# Mutating an antibody Fv against a Shinella DUF982 protein

The target is a DUF982 domain-containing protein from Shinella.

Target sequence: MRVPVLVDWPASVIVNLDELGGPQIVGSTREAAFLLMQFWPTRRGQAFGEALRLCADALDAHVDPKVARRAFLKAAEEAGIVVRLH

Starting Fv, numbered sequentially along each chain: VH: EVQLVQSGAEVKKPGESLKISCKGSGYTGSINGIGWVRQMPGKGLEWMGIIKLNTSFTRYSPSFQGQVTISADKSITTAYLQWSSLKASDTAMYYCARFELTGSPSILHWGQGTLVTVSS VL: DIVMTQTPLSSPVTLGQPASISCRSSQSLPDLFGLSMLYWLQQRPGQPPRLLIYEISKRYSGVPDRFSGSGAGTDFTLKISRVEAEDVGVYYCMQLRKLIGTFGGGTKVEIK

In silico complex, binder last:
């Protein structure tokens, strides 16, 4: 089985990750899952755990990618790393 | 189709500088980063580092930190590997590879390799 | 650095027989529904490496189904169900956690 890796979010989320040199533009569930697993500033928090679960579910085609995006944004807000443009 | 084309083979003397290149061609927009890999004669593969072309963010393997410089010119989709002073032990094949920095597949294409020979 | 220990170093096999290559990482590799940064590469004589397996067990496009990957945690395996002449070469496992890659030492597969 092959699941295409596409830009699957209607709008990007921008997060500031110091370990990656600053802002990262996140436009897909796969990108979000990678950042959550490898570079997230804390491994505690309800929104972090929910984002991991919902990103995994979206990658397995059990939920809409927009649900994963919302969960990721909440995890980024929880971690205080959201970059706002205006 | 995405292709990676590396600069040609180099024969250098110890103490000389060198900058080799890896140019992406074909499809644009799918190149996230370029990694550099060393293979010394008769040896295995060694990761040197990666650069994200869109931001120039660079991360080196600890054994190569401070030994080489990885840089990029995103206007021509080209990454570079540079030495300020070559040593005989730098004799090796150097590969570049296109990586998606979010993980899958993180290795789509490998360049053809650039052989660097450093001898007096 | 995460050390990748690969065995055997050499795997001479009879044509048509299976081959099995093991890779052990010094630290557990993250895995979220197979999104582990664990890869298997093939390097035929005189050629650049090519991708065989990504995310532990997923075959890259065009890779024959006689190649399979498995594993979890620190233990990973590449299997070739029936070795063909074109499979001669060196096989590497590779991880790329936090954008710092490491390779196993390689396994030379050859026909005896």
């Amino acid at each position: 089985m092959r699941v295409p890796v596409l830009v699957d979010w209607p709008a990007s989320v921008i997060v500031n990750l110091d370990e990656l040199g600053g802002p990262q533009i996140v436009g897909s569930t796969r990108e979000a899952a990678f950042l959550l697993m490898q570079f997230w500033p804390t491994r505690r928090g309800q929104a972090f755990g929910e984002a991991l679960r919902l990103c995994a579910d979206a990658l397995d085609a059990h939920v809409d990618p927009k649900v994963a995006r919302r969960a990721f944004l909440k995890a980024a807000e929880e971690a205080g790393i959201v970059v706002r443009l205006h | 189709e995405v292709q990676l084309v590396q600069s040609g083979a180099e024969v250098k003397k110890p103490g000389e500088s060198l900058k080799i290149s890896c140019k992406g061609s074909g499809y644009t927009g799918s190149i996230n980063g370029i990694g550099w890999v060393r293979q010394m004669p008769g040896k295995g593969l060694e990761w040197m580092g990666i650069i994200k072309l869109n931001t120039s963010f660079t991360r080196y393997s600890p054994s190569f930190q401070g030994q080489v410089t990885i840089s990029a010119d995103k206007s021509i989709t080209t990454a570079y590997l540079q030495w300020s002073s070559l040593k005989a032990s730098d004799t090796a094949m150097y590969y570049c590879a296109r990586f998606e920095l979010t993980g899958s597949p993180s290795i789509l294409h490998w360049g053809q390799g650039t052989l660097v020979t450093v001898s007096s | 650095d995460i050390v990748m220990t690969q065995t055997p170093l050499s795997s001479p096999v009879t044509l048509g027989q299976p081959a099995s290559i093991s890779c052990r990482s010094s630290q557990s590799l993250p895995d979220l529904f197979g999104l582990s940064m664990l890869y298997w590469l093939q390097q035929r004589p005189g050629q650049p490496p090519r991708l065989l397996i990504y995310e532990i067990s997923k075959r890259y496009s065009g890779v024959p189904d006689r190649f399979s990957g498995s594993g979890a945690g620190t233990d990973f395996t590449l299997k070739i169900s029936r070795v063909e002449a074109e499979d001669v070469g060196v096989y590497y496992c590779m991880q790329l956690r936090k954008l710092i890659g490491t390779f196993g030492g390689g396994t030379k597969v050859e026909i005896k």

All structures and binding effects described here come from computation, not from experiment.

## Mutant 1: heavy 52, light 35

Heavy lysine 52 to histidine in CDR-H2, together with light leucine 35 to valine in CDR-L1, ranks lower than the starting design, which stays as the template. Heavy Lys52 hydrogen-bonds to target Gln24, and light Leu35 rests against target Arg30 and Met37. Both replacements are shorter and may fail to reach these partners, but the mutant has no reliable pose to confirm this.

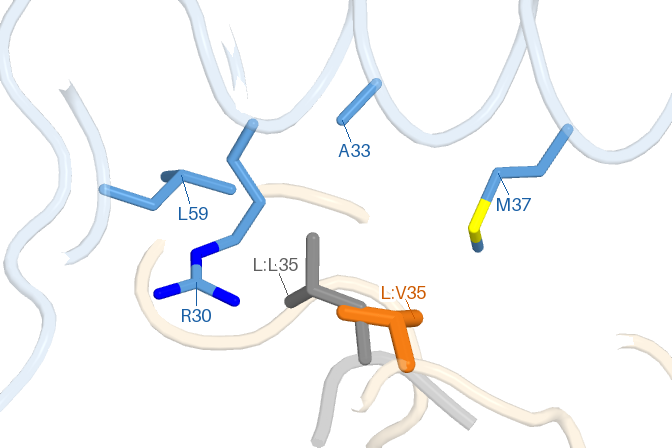
Light leucine 35 to valine, with the old side chain in gray, the new one in orange, and target Arg30, Ala33, Met37 and Leu59 in blue. In every panel, a dashed line is a polar contact in that particular model; the text goes by what most predictions agree on, which may be fewer bonds.

## Mutant 2: light 37 and 99

With light methionine 37 to serine in CDR-L1 and light leucine 99 to glutamine in CDR-L3, predicted binding is weaker. In the template, light Met37 lies against target Phe34, and light Leu99 against target Phe39. The mutant's placement is uncertain, but polar side chains probably cover these aromatic rings less well than hydrophobic ones.

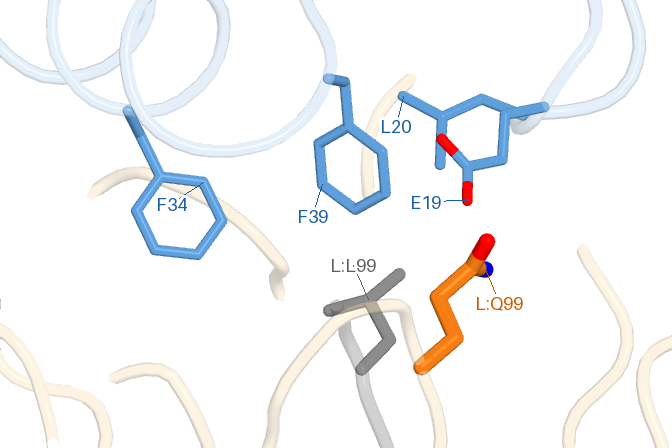
Light leucine 99 to glutamine, beside target Glu19, Leu20, Phe34 and Phe39.

## Mutant 3: light 31, 96 and 99

The light chain takes aspartate 31 to threonine in CDR-L1, plus leucine 96 to lysine and leucine 99 to histidine in CDR-L3. The mutant comes out behind in the prediction. Originally, light Asp31 grazes target Met37, light Leu96 has no lasting target contact, and light Leu99 meets target Phe39. Charge and polarity near a hydrophobic patch are a plausible cost, though there is no dependable pose and no single mutation can be blamed.

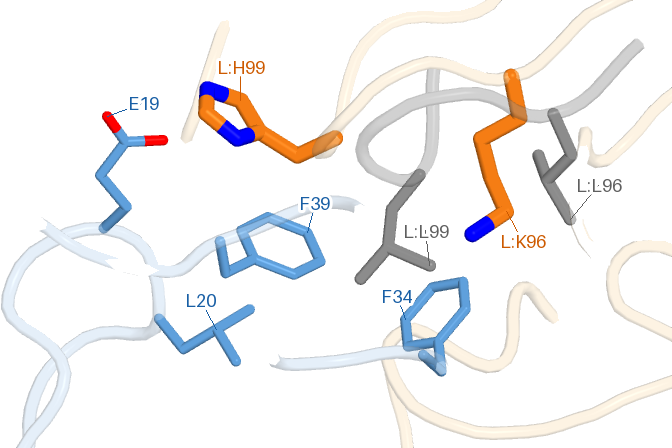
Light leucine 99 to histidine and leucine 96 to lysine, with target Glu19, Leu20, Phe34 and Phe39.

## Mutant 4: heavy 57, light 33

Combining heavy phenylalanine 57 to glutamate in CDR-H2 with light phenylalanine 33 to leucine in CDR-L1 is expected to reduce affinity. Heavy Phe57 covers target Glu19, Leu20 and Gly21, while light Phe33 sits on target Ala56. The new contacts are unresolved. The glutamate may be costly because it removes a flat packing surface and brings a negative charge toward target Glu19.

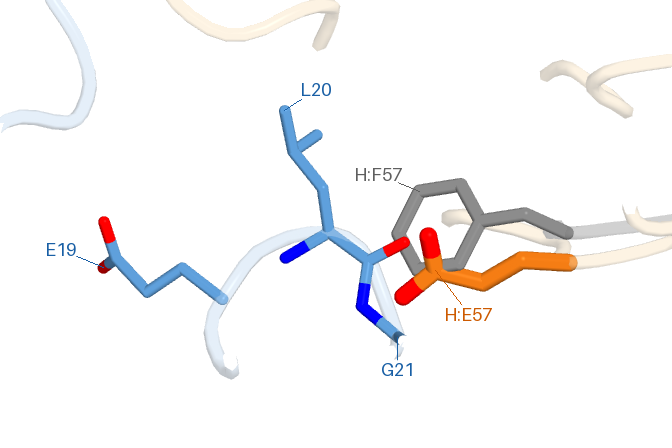
Heavy phenylalanine 57 to glutamate, with the mutant laid onto the template's pose beside target Glu19, Leu20 and Gly21.

## Mutant 5: heavy 101

Heavy leucine 101 to tryptophan, in CDR-H3, ranks about level with the template and is not kept. The leucine only brushes target Phe34, whereas the tryptophan settles against target Leu20. The larger ring seems to trade one hydrophobic contact for another without net gain.

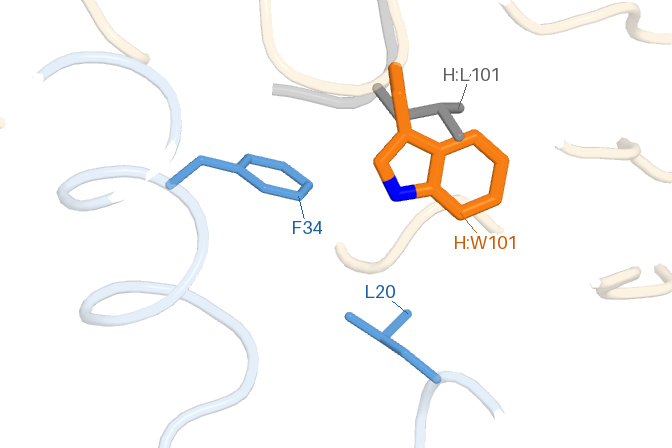
Heavy leucine 101 to tryptophan, near target Leu20 and Phe34.

## Mutant 6: heavy 54, light 99

Heavy asparagine 54 to aspartate in CDR-H2 is paired with light leucine 99 to phenylalanine in CDR-L3. Predicted binding is stronger, and this mutant becomes the template. Heavy position 54 makes no stable target contact before or after. Light Phe99 keeps the leucine's contact with target Phe39 and also reaches target Leu20 and Phe34. Fuller coverage of this hydrophobic patch is the likelier explanation, although the pairing leaves room for a contribution from heavy Asp54.

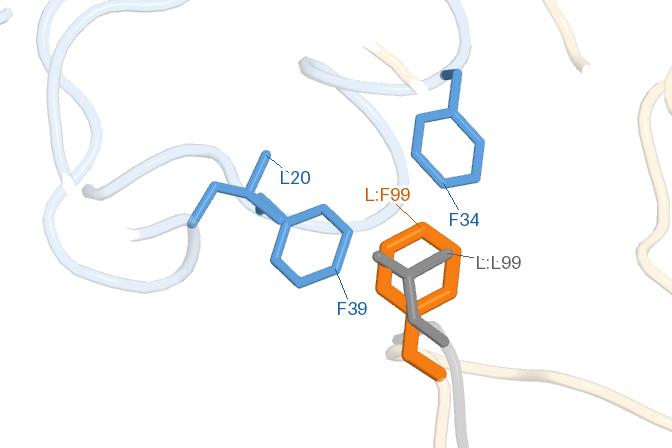
Light leucine 99 to phenylalanine, among target Leu20, Phe34 and Phe39.

## Mutant 7: heavy 105

Heavy proline 105 to isoleucine, in CDR-H3, ranks lower than the new template. The proline skims target Arg30, while the isoleucine has no consistent partner. Elsewhere, heavy Leu101 gains packing against target Glu31, and light Arg97 comes close to target Arg43. That meeting of positive charges, or a change in loop shape, could account for the loss.

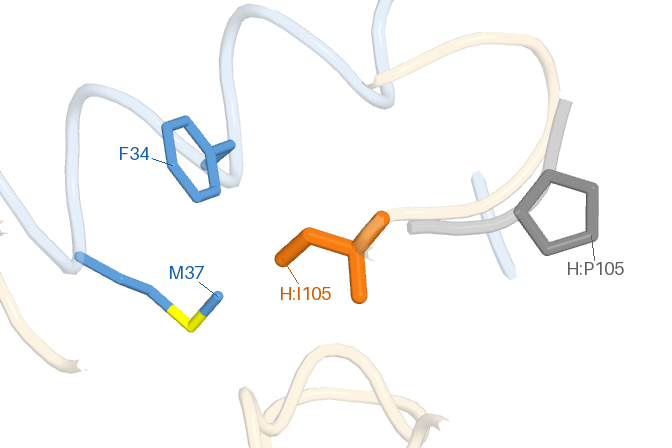
Heavy proline 105 to isoleucine, with the template laid onto the mutant's pose near target Phe34 and Met37.

## Mutant 8: heavy 104

Predicted binding weakens with heavy serine 104 to aspartate, also in CDR-H3. A marginal contact with target Arg30 gives way to an equally marginal one with target Leu6, and the new carboxylate forms no salt bridge to the arginine. These faint contacts do not explain the result.

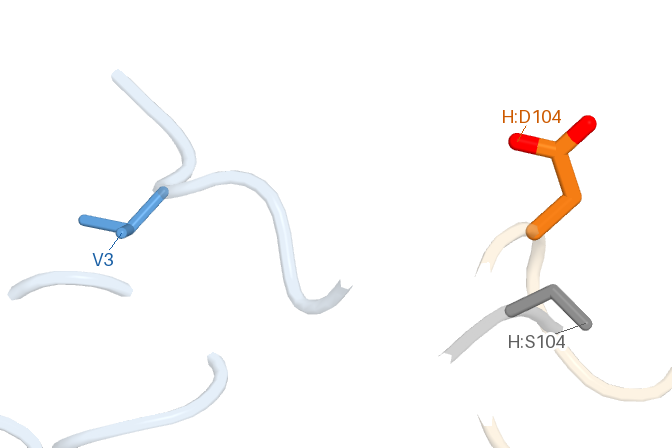
Heavy serine 104 to aspartate, shown with target Val3.

## Mutant 9: heavy 31 and 104, light 98

This mutant carries heavy isoleucine 31 to phenylalanine in CDR-H1, heavy serine 104 to tyrosine in CDR-H3 and light lysine 98 to asparagine in CDR-L3. It falls behind in the prediction. In the template, heavy Ile31 nestles among target Glu31, Phe34 and Leu35, and heavy Ser104 just reaches target Arg30. Light Lys98 lies along target Phe39 and hydrogen-bonds through its backbone to target Gln38. The mutant cannot be placed reliably. A ring may crowd the isoleucine's site, and asparagine lacks the long aliphatic stem that lysine offers for packing.

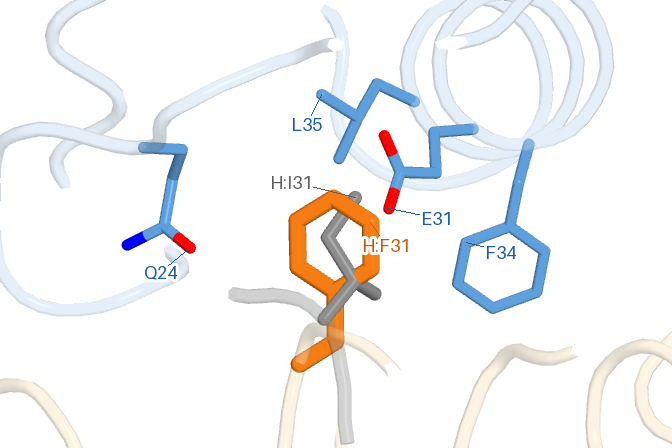
Heavy isoleucine 31 to phenylalanine, with target Gln24, Glu31, Phe34 and Leu35.

## Mutant 10: heavy 55, light 98

Heavy threonine 55 to leucine in CDR-H2, with light lysine 98 to tryptophan in CDR-L3, ranks far lower. Heavy Thr55 hydrogen-bonds to the backbone of target Leu20, which a leucine side chain cannot do. Tryptophan may also be too bulky for the lysine's place beside target Gln38 and Phe39. No trustworthy pose emerges, and either mutation or both could be responsible.

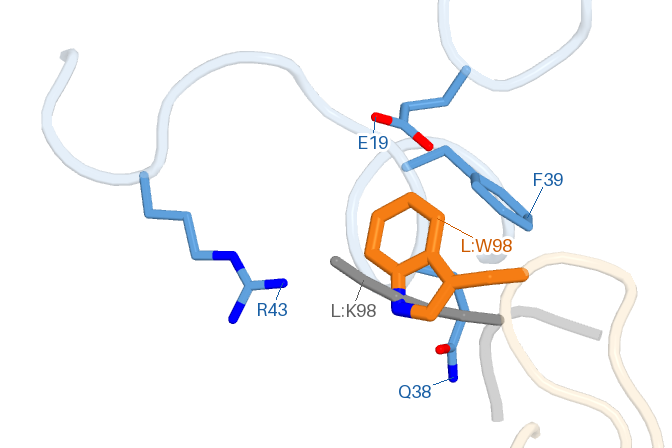
Light lysine 98 to tryptophan, near target Glu19, Gln38, Phe39 and Arg43.

## Mutant 11: light 99

On its own, light phenylalanine 99 to methionine is expected to reduce affinity. Methionine still contacts target Leu20 and Phe39 but loses target Phe34. This isolated CDR-L3 mutation suggests that hydrophobicity is only part of the requirement, and that a broad, rigid ring spans the patch better than a flexible chain.

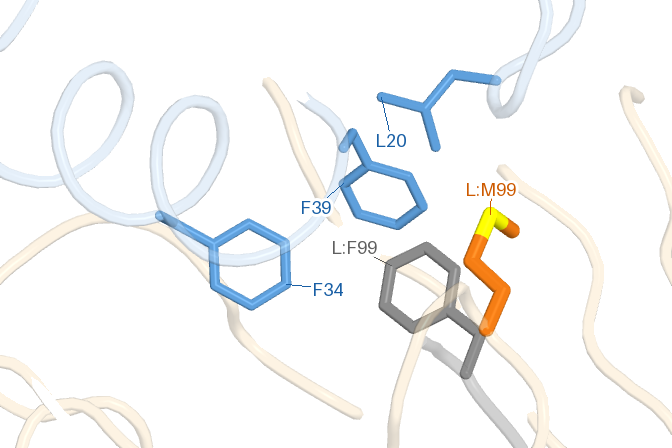
Light phenylalanine 99 to methionine, among target Leu20, Phe34 and Phe39.

## Mutant 12: heavy 31 and 52, light 99

The mutations are heavy isoleucine 31 to valine, heavy lysine 52 to valine and light phenylalanine 99 to valine, in CDR-H1, CDR-H2 and CDR-L3 respectively. Predicted binding is much weaker. In the template, heavy Ile31 contacts target Glu31, Phe34 and Leu35, and heavy Lys52 leans on target Leu20 while hydrogen-bonding to target Gln24. Light Phe99 spans target Leu20, Phe34 and Phe39. The mutant's pose is uncertain, but shortening all these side chains probably leaves gaps around the hydrophobic patch and removes the hydrogen bond.

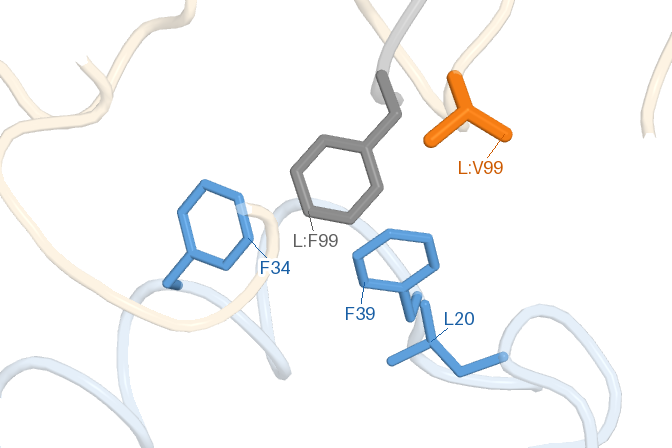
Light phenylalanine 99 to valine, with target Leu20, Phe34 and Phe39.

## Mutant 13: heavy 105, light 33 and 35

Heavy proline 105 to glutamate in CDR-H3 joins light phenylalanine 33 to tyrosine and light leucine 35 to tyrosine in CDR-L1. The mutant comes out far ahead in the prediction, and all three mutations enter the template.

Light Leu35 touches target Ala33 in the previous template. Light Tyr35 instead packs against target Leu59 and Asp60, hydrogen-bonding to the backbone of the first and also to the second. Light Tyr33 keeps the phenylalanine's contact with target Ala56 but not with Leu59, and heavy Glu105, like the proline, only skims target Arg30. Target Glu31 also gains a hydrogen bond from the backbone of heavy Ile31 and packing from heavy Leu101. Light Tyr35, offering both a ring and a hydroxyl, is a plausible source of the gain, but no mutant isolates it.

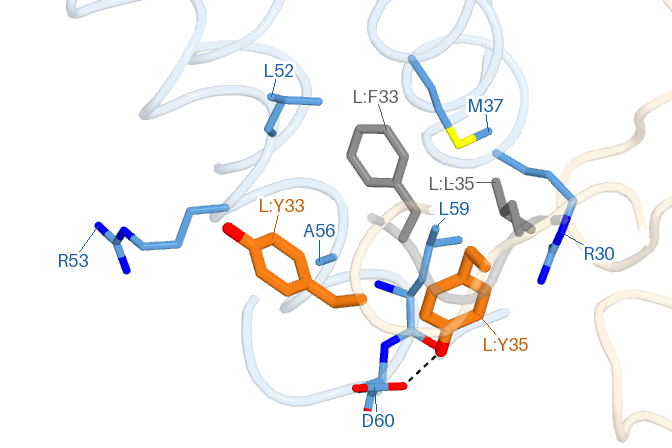
Light leucine 35 to tyrosine and phenylalanine 33 to tyrosine, with target Arg30, Met37, Leu52, Arg53, Ala56, Leu59 and Asp60.

## Mutant 14: light 30

Light proline 30 to isoleucine, in CDR-L1, ranks lower. The proline rests on target Met37, while the isoleucine makes no persistent target contact. Nearby, light Leu32 loses its packing against target Leu52 and Ala56. The proline may therefore hold the loop in a shape that presents its neighbor to the target.

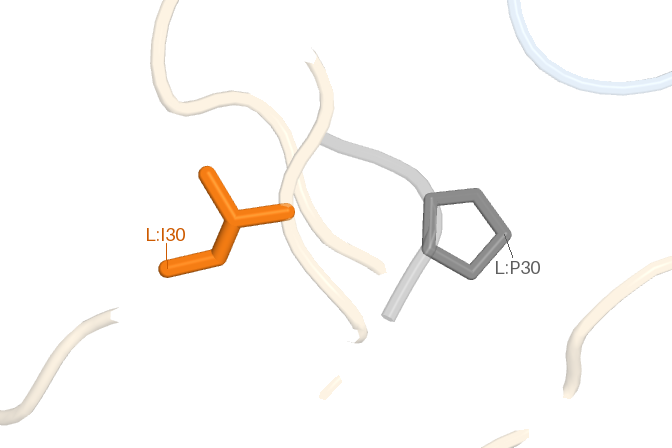
Light proline 30 to isoleucine, with the template laid onto the mutant's pose and no target residue close enough to draw.

## Mutant 15: light 33

Light tyrosine 33 to glycine, in CDR-L1, is expected to enhance affinity and is kept. The tyrosine's contact with target Ala56 disappears and the glycine finds no steady partner, but light Leu32 now also reaches target Cys55. Removing the ring, or freeing the backbone, may let that leucine settle more fully against the target helix.

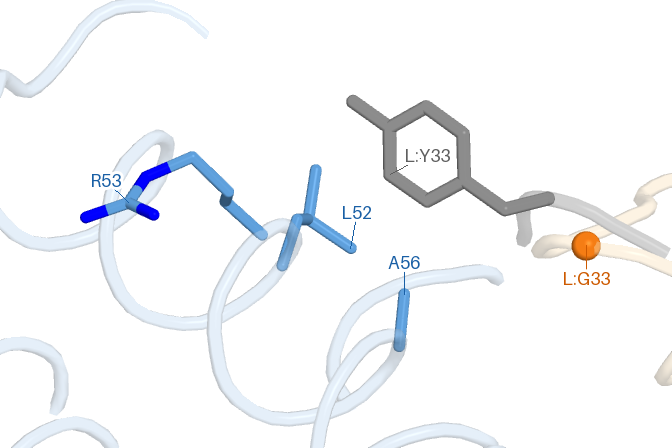
Light tyrosine 33 to glycine, beside target Leu52, Arg53 and Ala56.

## The final design

Mutant 15 is the best design overall and ranks far higher than the start. In the heavy chain it carries asparagine 54 to aspartate and proline 105 to glutamate. In the light chain it carries phenylalanine 33 to glycine, leucine 35 to tyrosine and leucine 99 to phenylalanine.

Final Fv: VH: EVQLVQSGAEVKKPGESLKISCKGSGYTGSINGIGWVRQMPGKGLEWMGIIKLDTSFTRYSPSFQGQVTISADKSITTAYLQWSSLKASDTAMYYCARFELTGSESILHWGQGTLVTVSS VL: DIVMTQTPLSSPVTLGQPASISCRSSQSLPDLGGYSMLYWLQQRPGQPPRLLIYEISKRYSGVPDRFSGSGAGTDFTLKISRVEAEDVGVYYCMQLRKFIGTFGGGTKVEIK

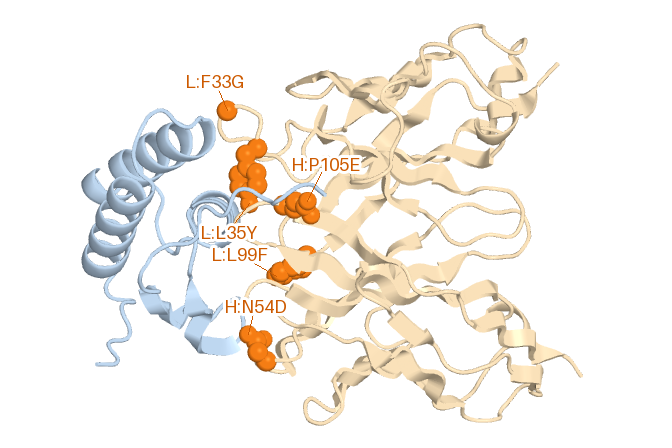
The whole final complex, with the target in pale blue, the binder in pale orange and the side chains that differ from the start as orange spheres.

## What this target wants from a binder

The predictions favor hydrophobic cover over target Leu20, Phe34 and Phe39. Phenylalanine at light 99 spans this patch and outranks methionine in a direct comparison. Heavy Ile31, Phe99 and Leu101, along with light Met37, surround target Phe34, while heavy Phe57 covers target Glu19 and Leu20.

In CDR-L1, they favor proline at light 30 and glycine at light 33, apparently because these help light Leu32 lie against target Met37, Leu52, Cys55 and Ala56. Tyrosine at light 35 belongs to the best designs, though its modelled partners vary. In the final complex it hydrogen-bonds to the backbone of target Arg30 and packs against target Arg30, Ala33, Phe34, Met37 and Leu59.

Around this core, the favored design uses polar and complementary charged side chains. Heavy Arg59 and light Lys98 form salt bridges with target Glu19, and light Glu55 pairs with target Arg30. Heavy Lys52 hydrogen-bonds to target Gln24, and the small hydroxyl residues heavy Ser30, Thr55 and Ser104 bond to the target backbone.

The single mutations to avoid, by these predictions, are isoleucine at light 30 or heavy 105, aspartate at heavy 104 and methionine in place of light Phe99. Less certainly, since the evidence comes from combined mutations, the predictions also disfavor small or polar residues facing the hydrophobic patch and the replacement of heavy Lys52, heavy Thr55 or light Lys98.